# A helical minibinder against a Clostridioides difficile LytTR protein

The most distinctive residue of this site is a leucine near the end of the target's C-terminal helix, where side chains from the binder's first and second helices converge. The target is a LytTR family DNA-binding domain-containing protein from Clostridioides difficile, and the binder is a 91-residue minibinder. Every structure and binding effect described here is computed rather than measured.

Target sequence: MTVQIGTNLCKINTKDILYFKSELRKLTVVTFDKTLEYYGKLNDMETVLPSNFIRTHQRYIVNLNHVDSITQTYAKVQNEKIPISRKKYQEVVGKFTRYMLES

Starting binder: SPEMEFRDSLLQFFINHLRKARAAREKLKGRKLSEEIKRALAKFRDDVERELRELLEAGKTMPGEEFERGIRALARSAAERFFKLVREALQ

Modelled complex:
Amino acid sequence: MTVQIGTNLCKINTKDILYFKSELRKLTVVTFDKTLEYYGKLNDMETVLPSNFIRTHQRYIVNLNHVDSITQTYAKVQNEKIPISRKKYQEVVGKFTRYMLES
Amino acid sequence: SPEMEFRDSLLQFFINHLRKARAAREKLKGRKLSEEIKRALAKFRDDVERELRELLEAGKTMPGEEFERGIRALARSAAERFFKLVREALQ
């Protein structure tokens, strides 16, 4: 996937993406190696990302391939706790379970 | 809260049980699977997702002991179904 950062176009392998975070009008994409910021909206990313990405919260999309555990309030990705909103909990747990059985 | 922590720990148990399935999946890596086995695995994944979501929904009004029994039974049943499919795929 390709994102514009300033005047540069950056290619990011979706397999390397851990999660997206929204702040104001910017998205932060966090990968294994680096953190990048670009202008965008999570709603737009939801329509183009592979099915292993799930909207866990108003401000977060997480890559289920890199989720270690889930509680009622967060998904753990490496050393970070990515929030899960209450209304998303059952969907996130269900999809995580299916994904663990697939991959 | 103690109730929330209890239910989180049960989910963690369920997830850990399914991690054994991921390890067994590595034995299938690179193998050619029949279309029948591919369909059975897809159905199995759909079934487990549905069963878990139904149990979580029903669990909102369950006593904790009943919810625990349900989660443990589902984990056992899912693992048994998965290991059967893995054995069939390896034959």

That leucine is the target's L101. The binder's second helix follows the target helix from Q90 to E102, while its first also reaches a target strand, D68 to T71, and the loop residue Q72. Each trial makes one mutation in the parent sequence, meaning the best design so far, and is compared with it.

## Along the target's C-terminal helix

It seems from the prediction that the E49I variant binds the target less strongly than the parent sequence. The binder's E49 lies against target G94 and R98, whereas the isoleucine variant has no reliable placement. A flexible acid probably suits the neighbouring arginine better than a branched hydrocarbon does, and E49 stays.

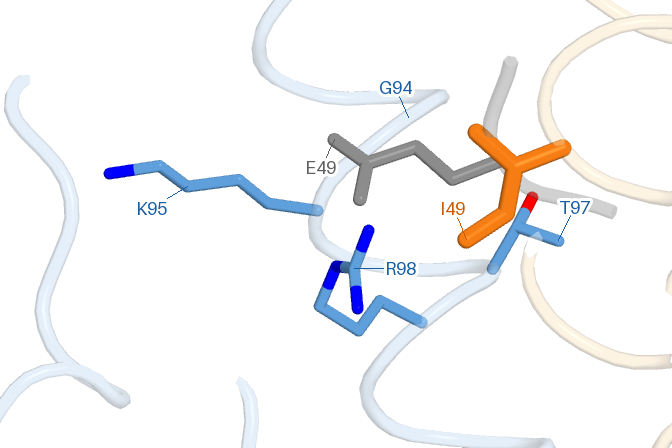
E49I, with the old side chain in gray, the new one in orange, and target G94, K95, T97 and R98 in blue. These views use one predicted model apiece and draw its polar contacts as dashes; a bond that most other predictions lack is treated as absent in the text.

The L52Q variant is predicted to bind the target far worse. The binder's L52 rests on target V93 and T97, and with glutamine the binding geometry becomes uncertain. I suspect the cost is burying an amide without suitable hydrogen-bond partners. Leucine is retained.

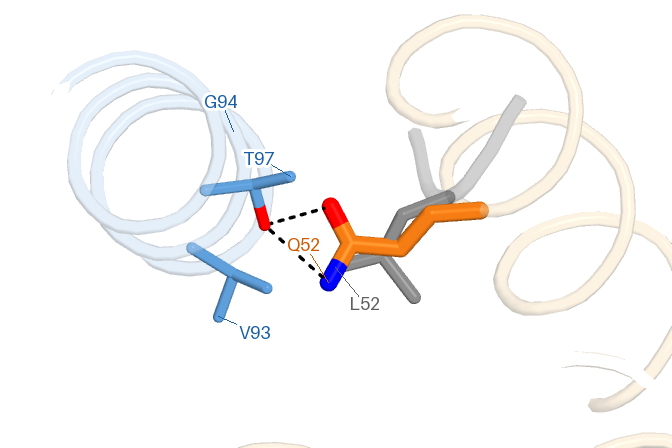
L52Q beside target V93, G94 and T97.

Here's my read on R53Y: probably a loss in predicted affinity. The binder's arginine lies over target E91 and G94, while tyrosine leans on Q90 instead. Elsewhere, binder L18 picks up target M100 and binder R22 hydrogen-bonds to the backbone of target Y99, apparently without compensating. Losing a positive charge near E91 may be the problem, and R53 stays.

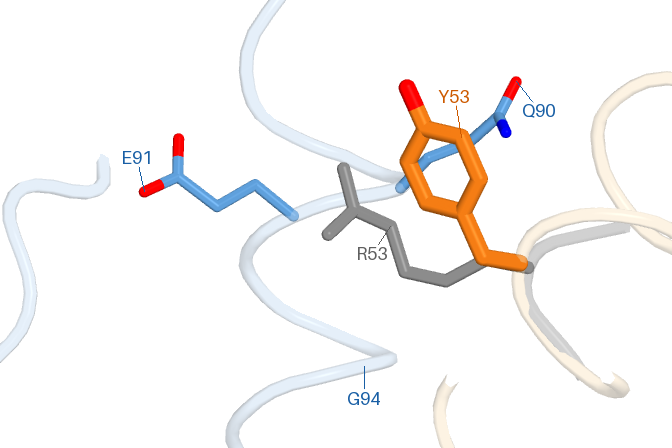
R53Y with target Q90, E91 and G94.

## From the target's loop to its helix tip

With D8Y installed, the design is expected to prove a far inferior binder. The binder's D8 sits against target T71 and hydrogen-bonds to both the backbone and side chain of Q72. The tyrosine variant has no dependable bound arrangement, plausibly because a large ring cannot reproduce that short-range polar fit. The mutation is dropped.

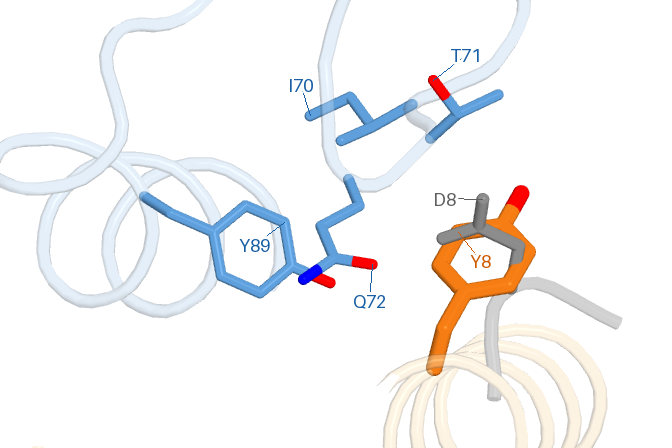
D8Y near target I70, T71, Q72 and Y89.

It seems that the R25L variant binds more strongly than the parent sequence in the model. The binder's R25 only grazes target E102 and S103, whereas leucine settles against L101. Binder L18 also gains target M100, and binder R22 bonds to the backbone of target Y99. The benefit could come from new packing or from removing a poorly used arginine. R25L is carried forward.

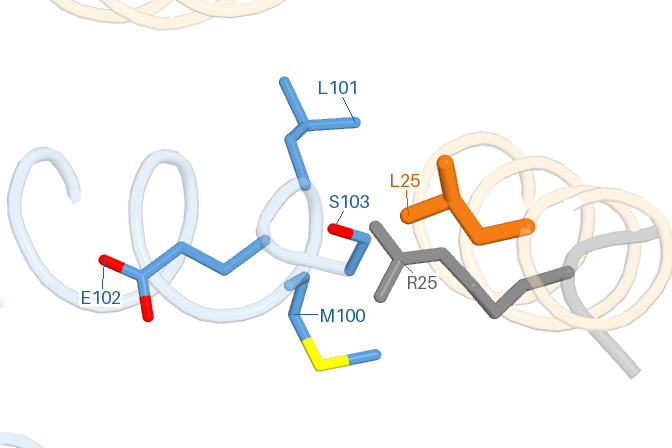
R25L beside target M100, L101, E102 and S103.

The L18Y variant is computed to bind the target much worse. The binder's L18 nestles among target T97, M100 and L101, and tyrosine leaves the complex without a trustworthy geometry. This largely nonpolar hollow probably has little room for a rigid ring and its hydroxyl, so L18 remains.

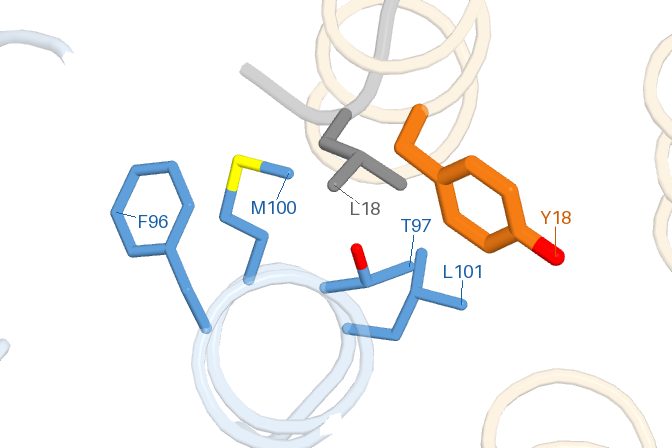
L18Y among target F96, T97, M100 and L101.

My read on L56K is probably a large loss in predicted affinity. The binder's L56 covers target Y89, Q90 and V93, but the lysine variant cannot be placed reliably. Pressing a charged amine against this patch likely costs hydration with little in return. Leucine stays.

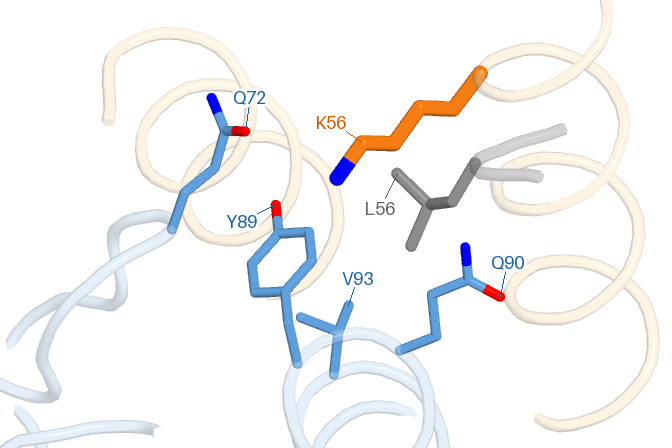
L56K, with the variant overlaid on the earlier design's pose, near target Q72, Y89, Q90 and V93.

With D8A installed, the design is predicted to be a much poorer binder. Aspartate touches target T71 and bonds to the Q72 backbone, while alanine makes no lasting contact. Binder M4 also lets go of target Q72, and binder R22 loses its hydrogen bond to the backbone of target M100. Excess bulk therefore seems an incomplete explanation for this position's sensitivity. D8 is kept.

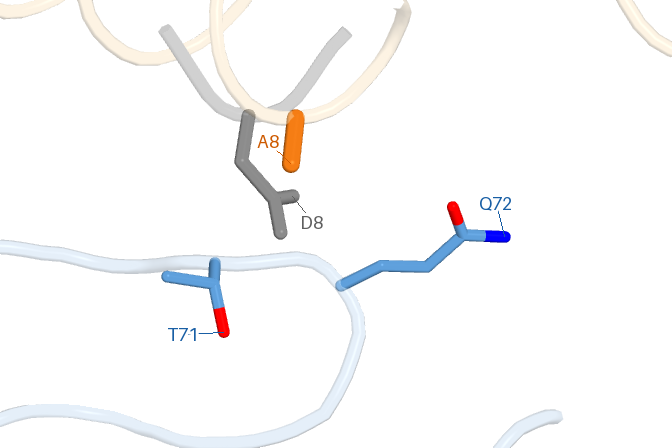
D8A next to target T71 and Q72.

It seems that the L25M variant has about the same predicted affinity as the parent sequence. Leucine lies against target L101 and methionine only brushes it, which suggests that close packing here contributes little. The parent sequence keeps L25.

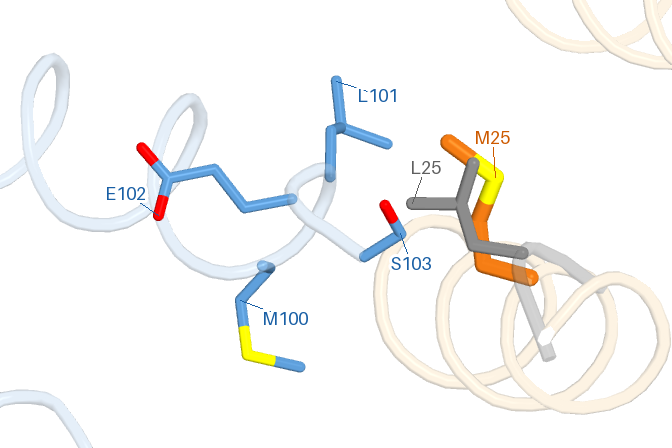
L25M with target M100, L101, E102 and S103.

## The hydrophobic face and its rim

The L11M variant is predicted to bind the target better. Leucine touches target I70, Y89 and V93, while methionine keeps only V93. Other contacts shift too: binder F14, I15 and E49 gain target T97, M100 and K95, respectively. Meanwhile, binder L18 and L25 lose target L101, and binder R22 loses its bond to the backbone of target Y99. A flexible methionine may let the helices settle differently, but the contacts do not clearly explain the gain. L11M joins the parent sequence.

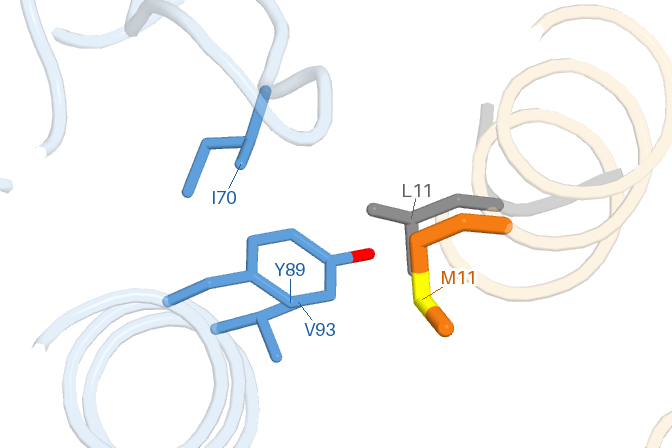
L11M beside target I70, Y89 and V93.

Here's my read on R22M: probably no real difference in computed binding. The binder's arginine rests on target M100, and methionine moves to L101. Binder L18 regains target L101, while binder R45 bonds to that residue's backbone and no longer sits near the like charge of target R98. These changes look helpful but bring no clear advantage, so R22 stays.

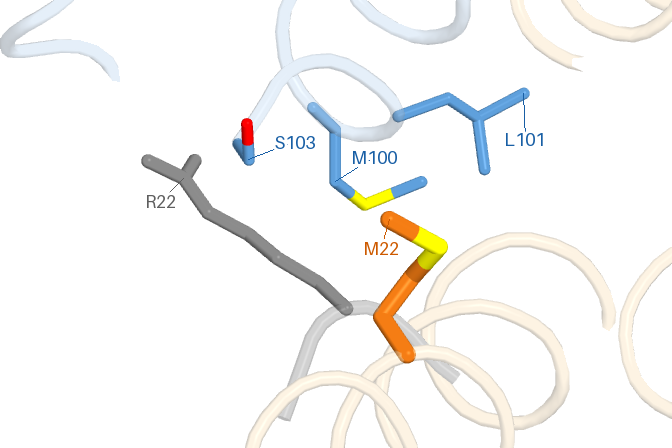
R22M near target M100, L101 and S103.

With L56Y installed, the design is expected to bind far more weakly. The binder's L56 touches target Q90 in this parent sequence, and the tyrosine variant finds no convincing placement. Taken with the lysine result, this suggests a need for a compact nonpolar side chain. L56 is retained.

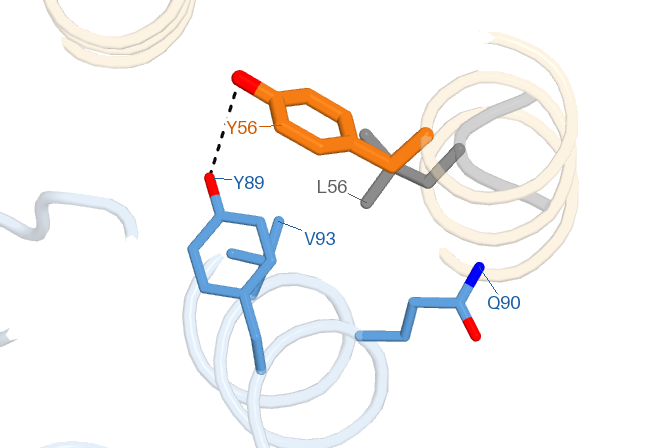
L56Y with target Y89, Q90 and V93.

It seems from the model that the L25N variant binds about as strongly as the parent sequence. The binder's L25 now leans on target S103, and asparagine has no persistent partner. Since methionine and asparagine each match leucine, I infer that the earlier gain owes more to removing arginine than to adding hydrophobic contact. L25 stays.

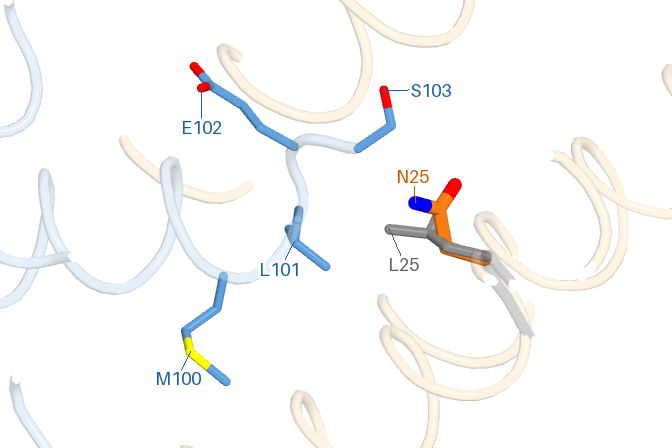
L25N beside target M100, L101, E102 and S103.

## The helix behind the interface

The F82V variant is computed to bind the target better. Neither side chain at this position, on the binder's third helix, keeps contact with the target. Even so, binder I15 trades target M100 for I70, and binder L18 gains target F96 and L101. Binder L25 leaves target S103, and binder R45 is no longer close to target R98. The effect is presumably indirect, with a smaller residue adjusting how the binding helices sit. F82V is carried forward.

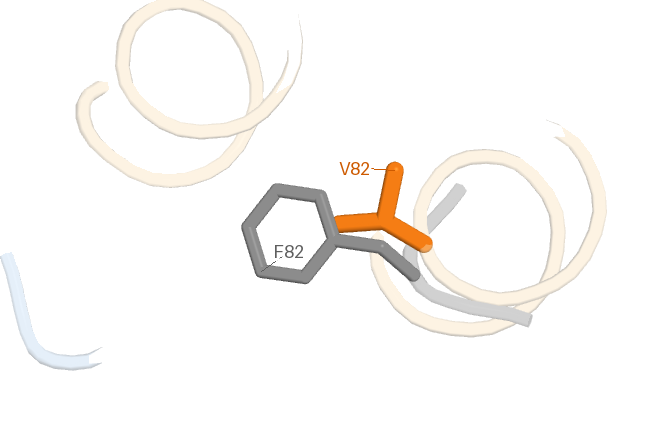
F82V, with no target residue close enough to be drawn.

My read on F83E is probably no real change in predicted affinity. Neither phenylalanine nor glutamate at this neighbouring binder position engages the target steadily, which may be why so large a chemical change is tolerated. The parent sequence keeps F83.

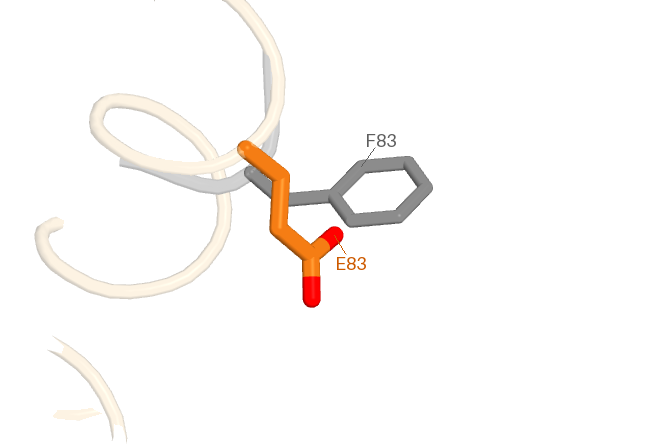
F83E, with no target residue near enough to appear.

## The central patch and the loop edge

With V48W installed, the design is predicted to prove a far inferior binder. The binder's valine touches target L101, and tryptophan reaches T97 as well. However, binder I15 shifts from target I70 to M100, binder L52 shifts from target V93 to T97, and binder L18 loses target F96. The indole appears to gain its contact by disturbing the surrounding fit. V48 remains.

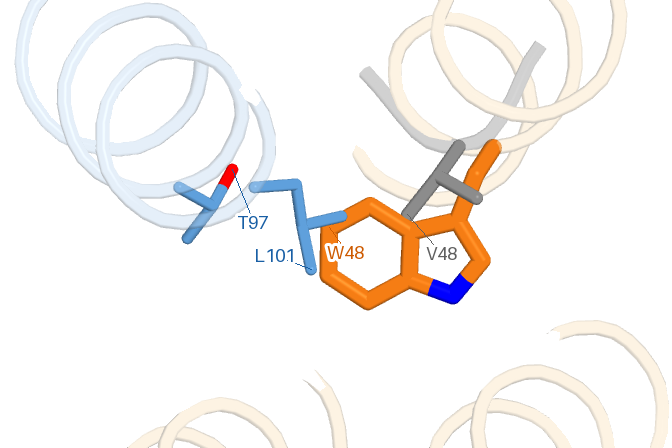
V48W against target T97 and L101.

It seems that the D8Q variant, as modelled, binds far less strongly than the parent sequence. Glutamine still touches target T71 but loses aspartate's hydrogen bonds to Q72. Binder I15 loses target I70, and binder R45 again approaches the like charge of target R98. A new bond from binder R22 to the backbone of target E102, and contact between binder L52 and target T97, do not appear to compensate. Polarity alone seems insufficient without aspartate's length or charge, and D8 stays.

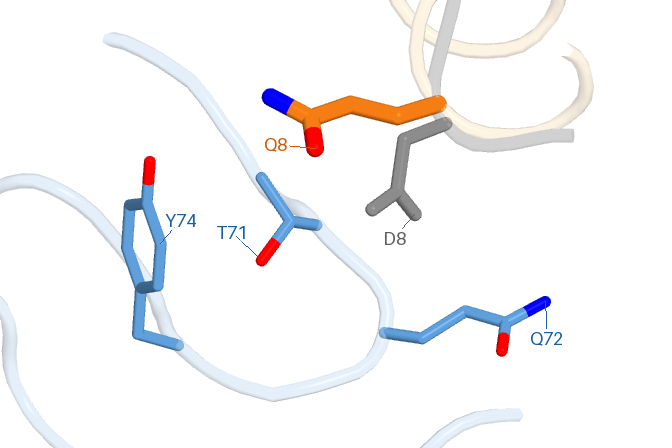
D8Q near target T71, Q72 and Y74.

## The interface as a whole

The best design carries L11M, R25L and F82V. It is predicted to bind far better than the starting binder, and its interface is modelled with confidence.

Final binder: SPEMEFRDSLMQFFINHLRKARAALEKLKGRKLSEEIKRALAKFRDDVERELRELLEAGKTMPGEEFERGIRALARSAAERVFKLVREALQ

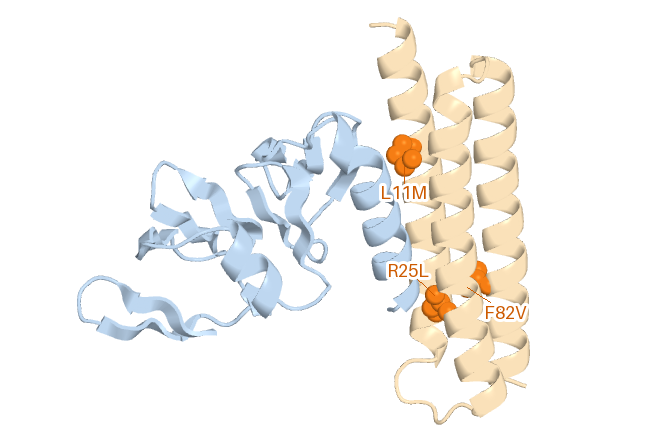
The final complex, with the target in pale blue, the binder in pale orange, and side chains that differ from the start as orange spheres.

The predictions favor moderately sized aliphatic side chains along the target helix: binder L18 against target F96, T97, M100 and L101, binder V48 against target L101, and binder L52 and L56 around target V93. They also favor aspartate at binder position 8, hydrogen-bonded to target Q72. Along the polar edge, they prefer binder E49, which joins binder D46 in salt-bridging to target R98 in the final model, and binder R53 beside target E91.

Within the binder, they further favor methionine over leucine at 11, valine over phenylalanine at 82, and an uncharged residue over arginine at 25, while positions 22 and 83 tolerate the replacements tried. They argue most strongly against large aromatics at 18, 48 and 56, glutamine at 52, lysine at 56, and giving up the aspartate at 8.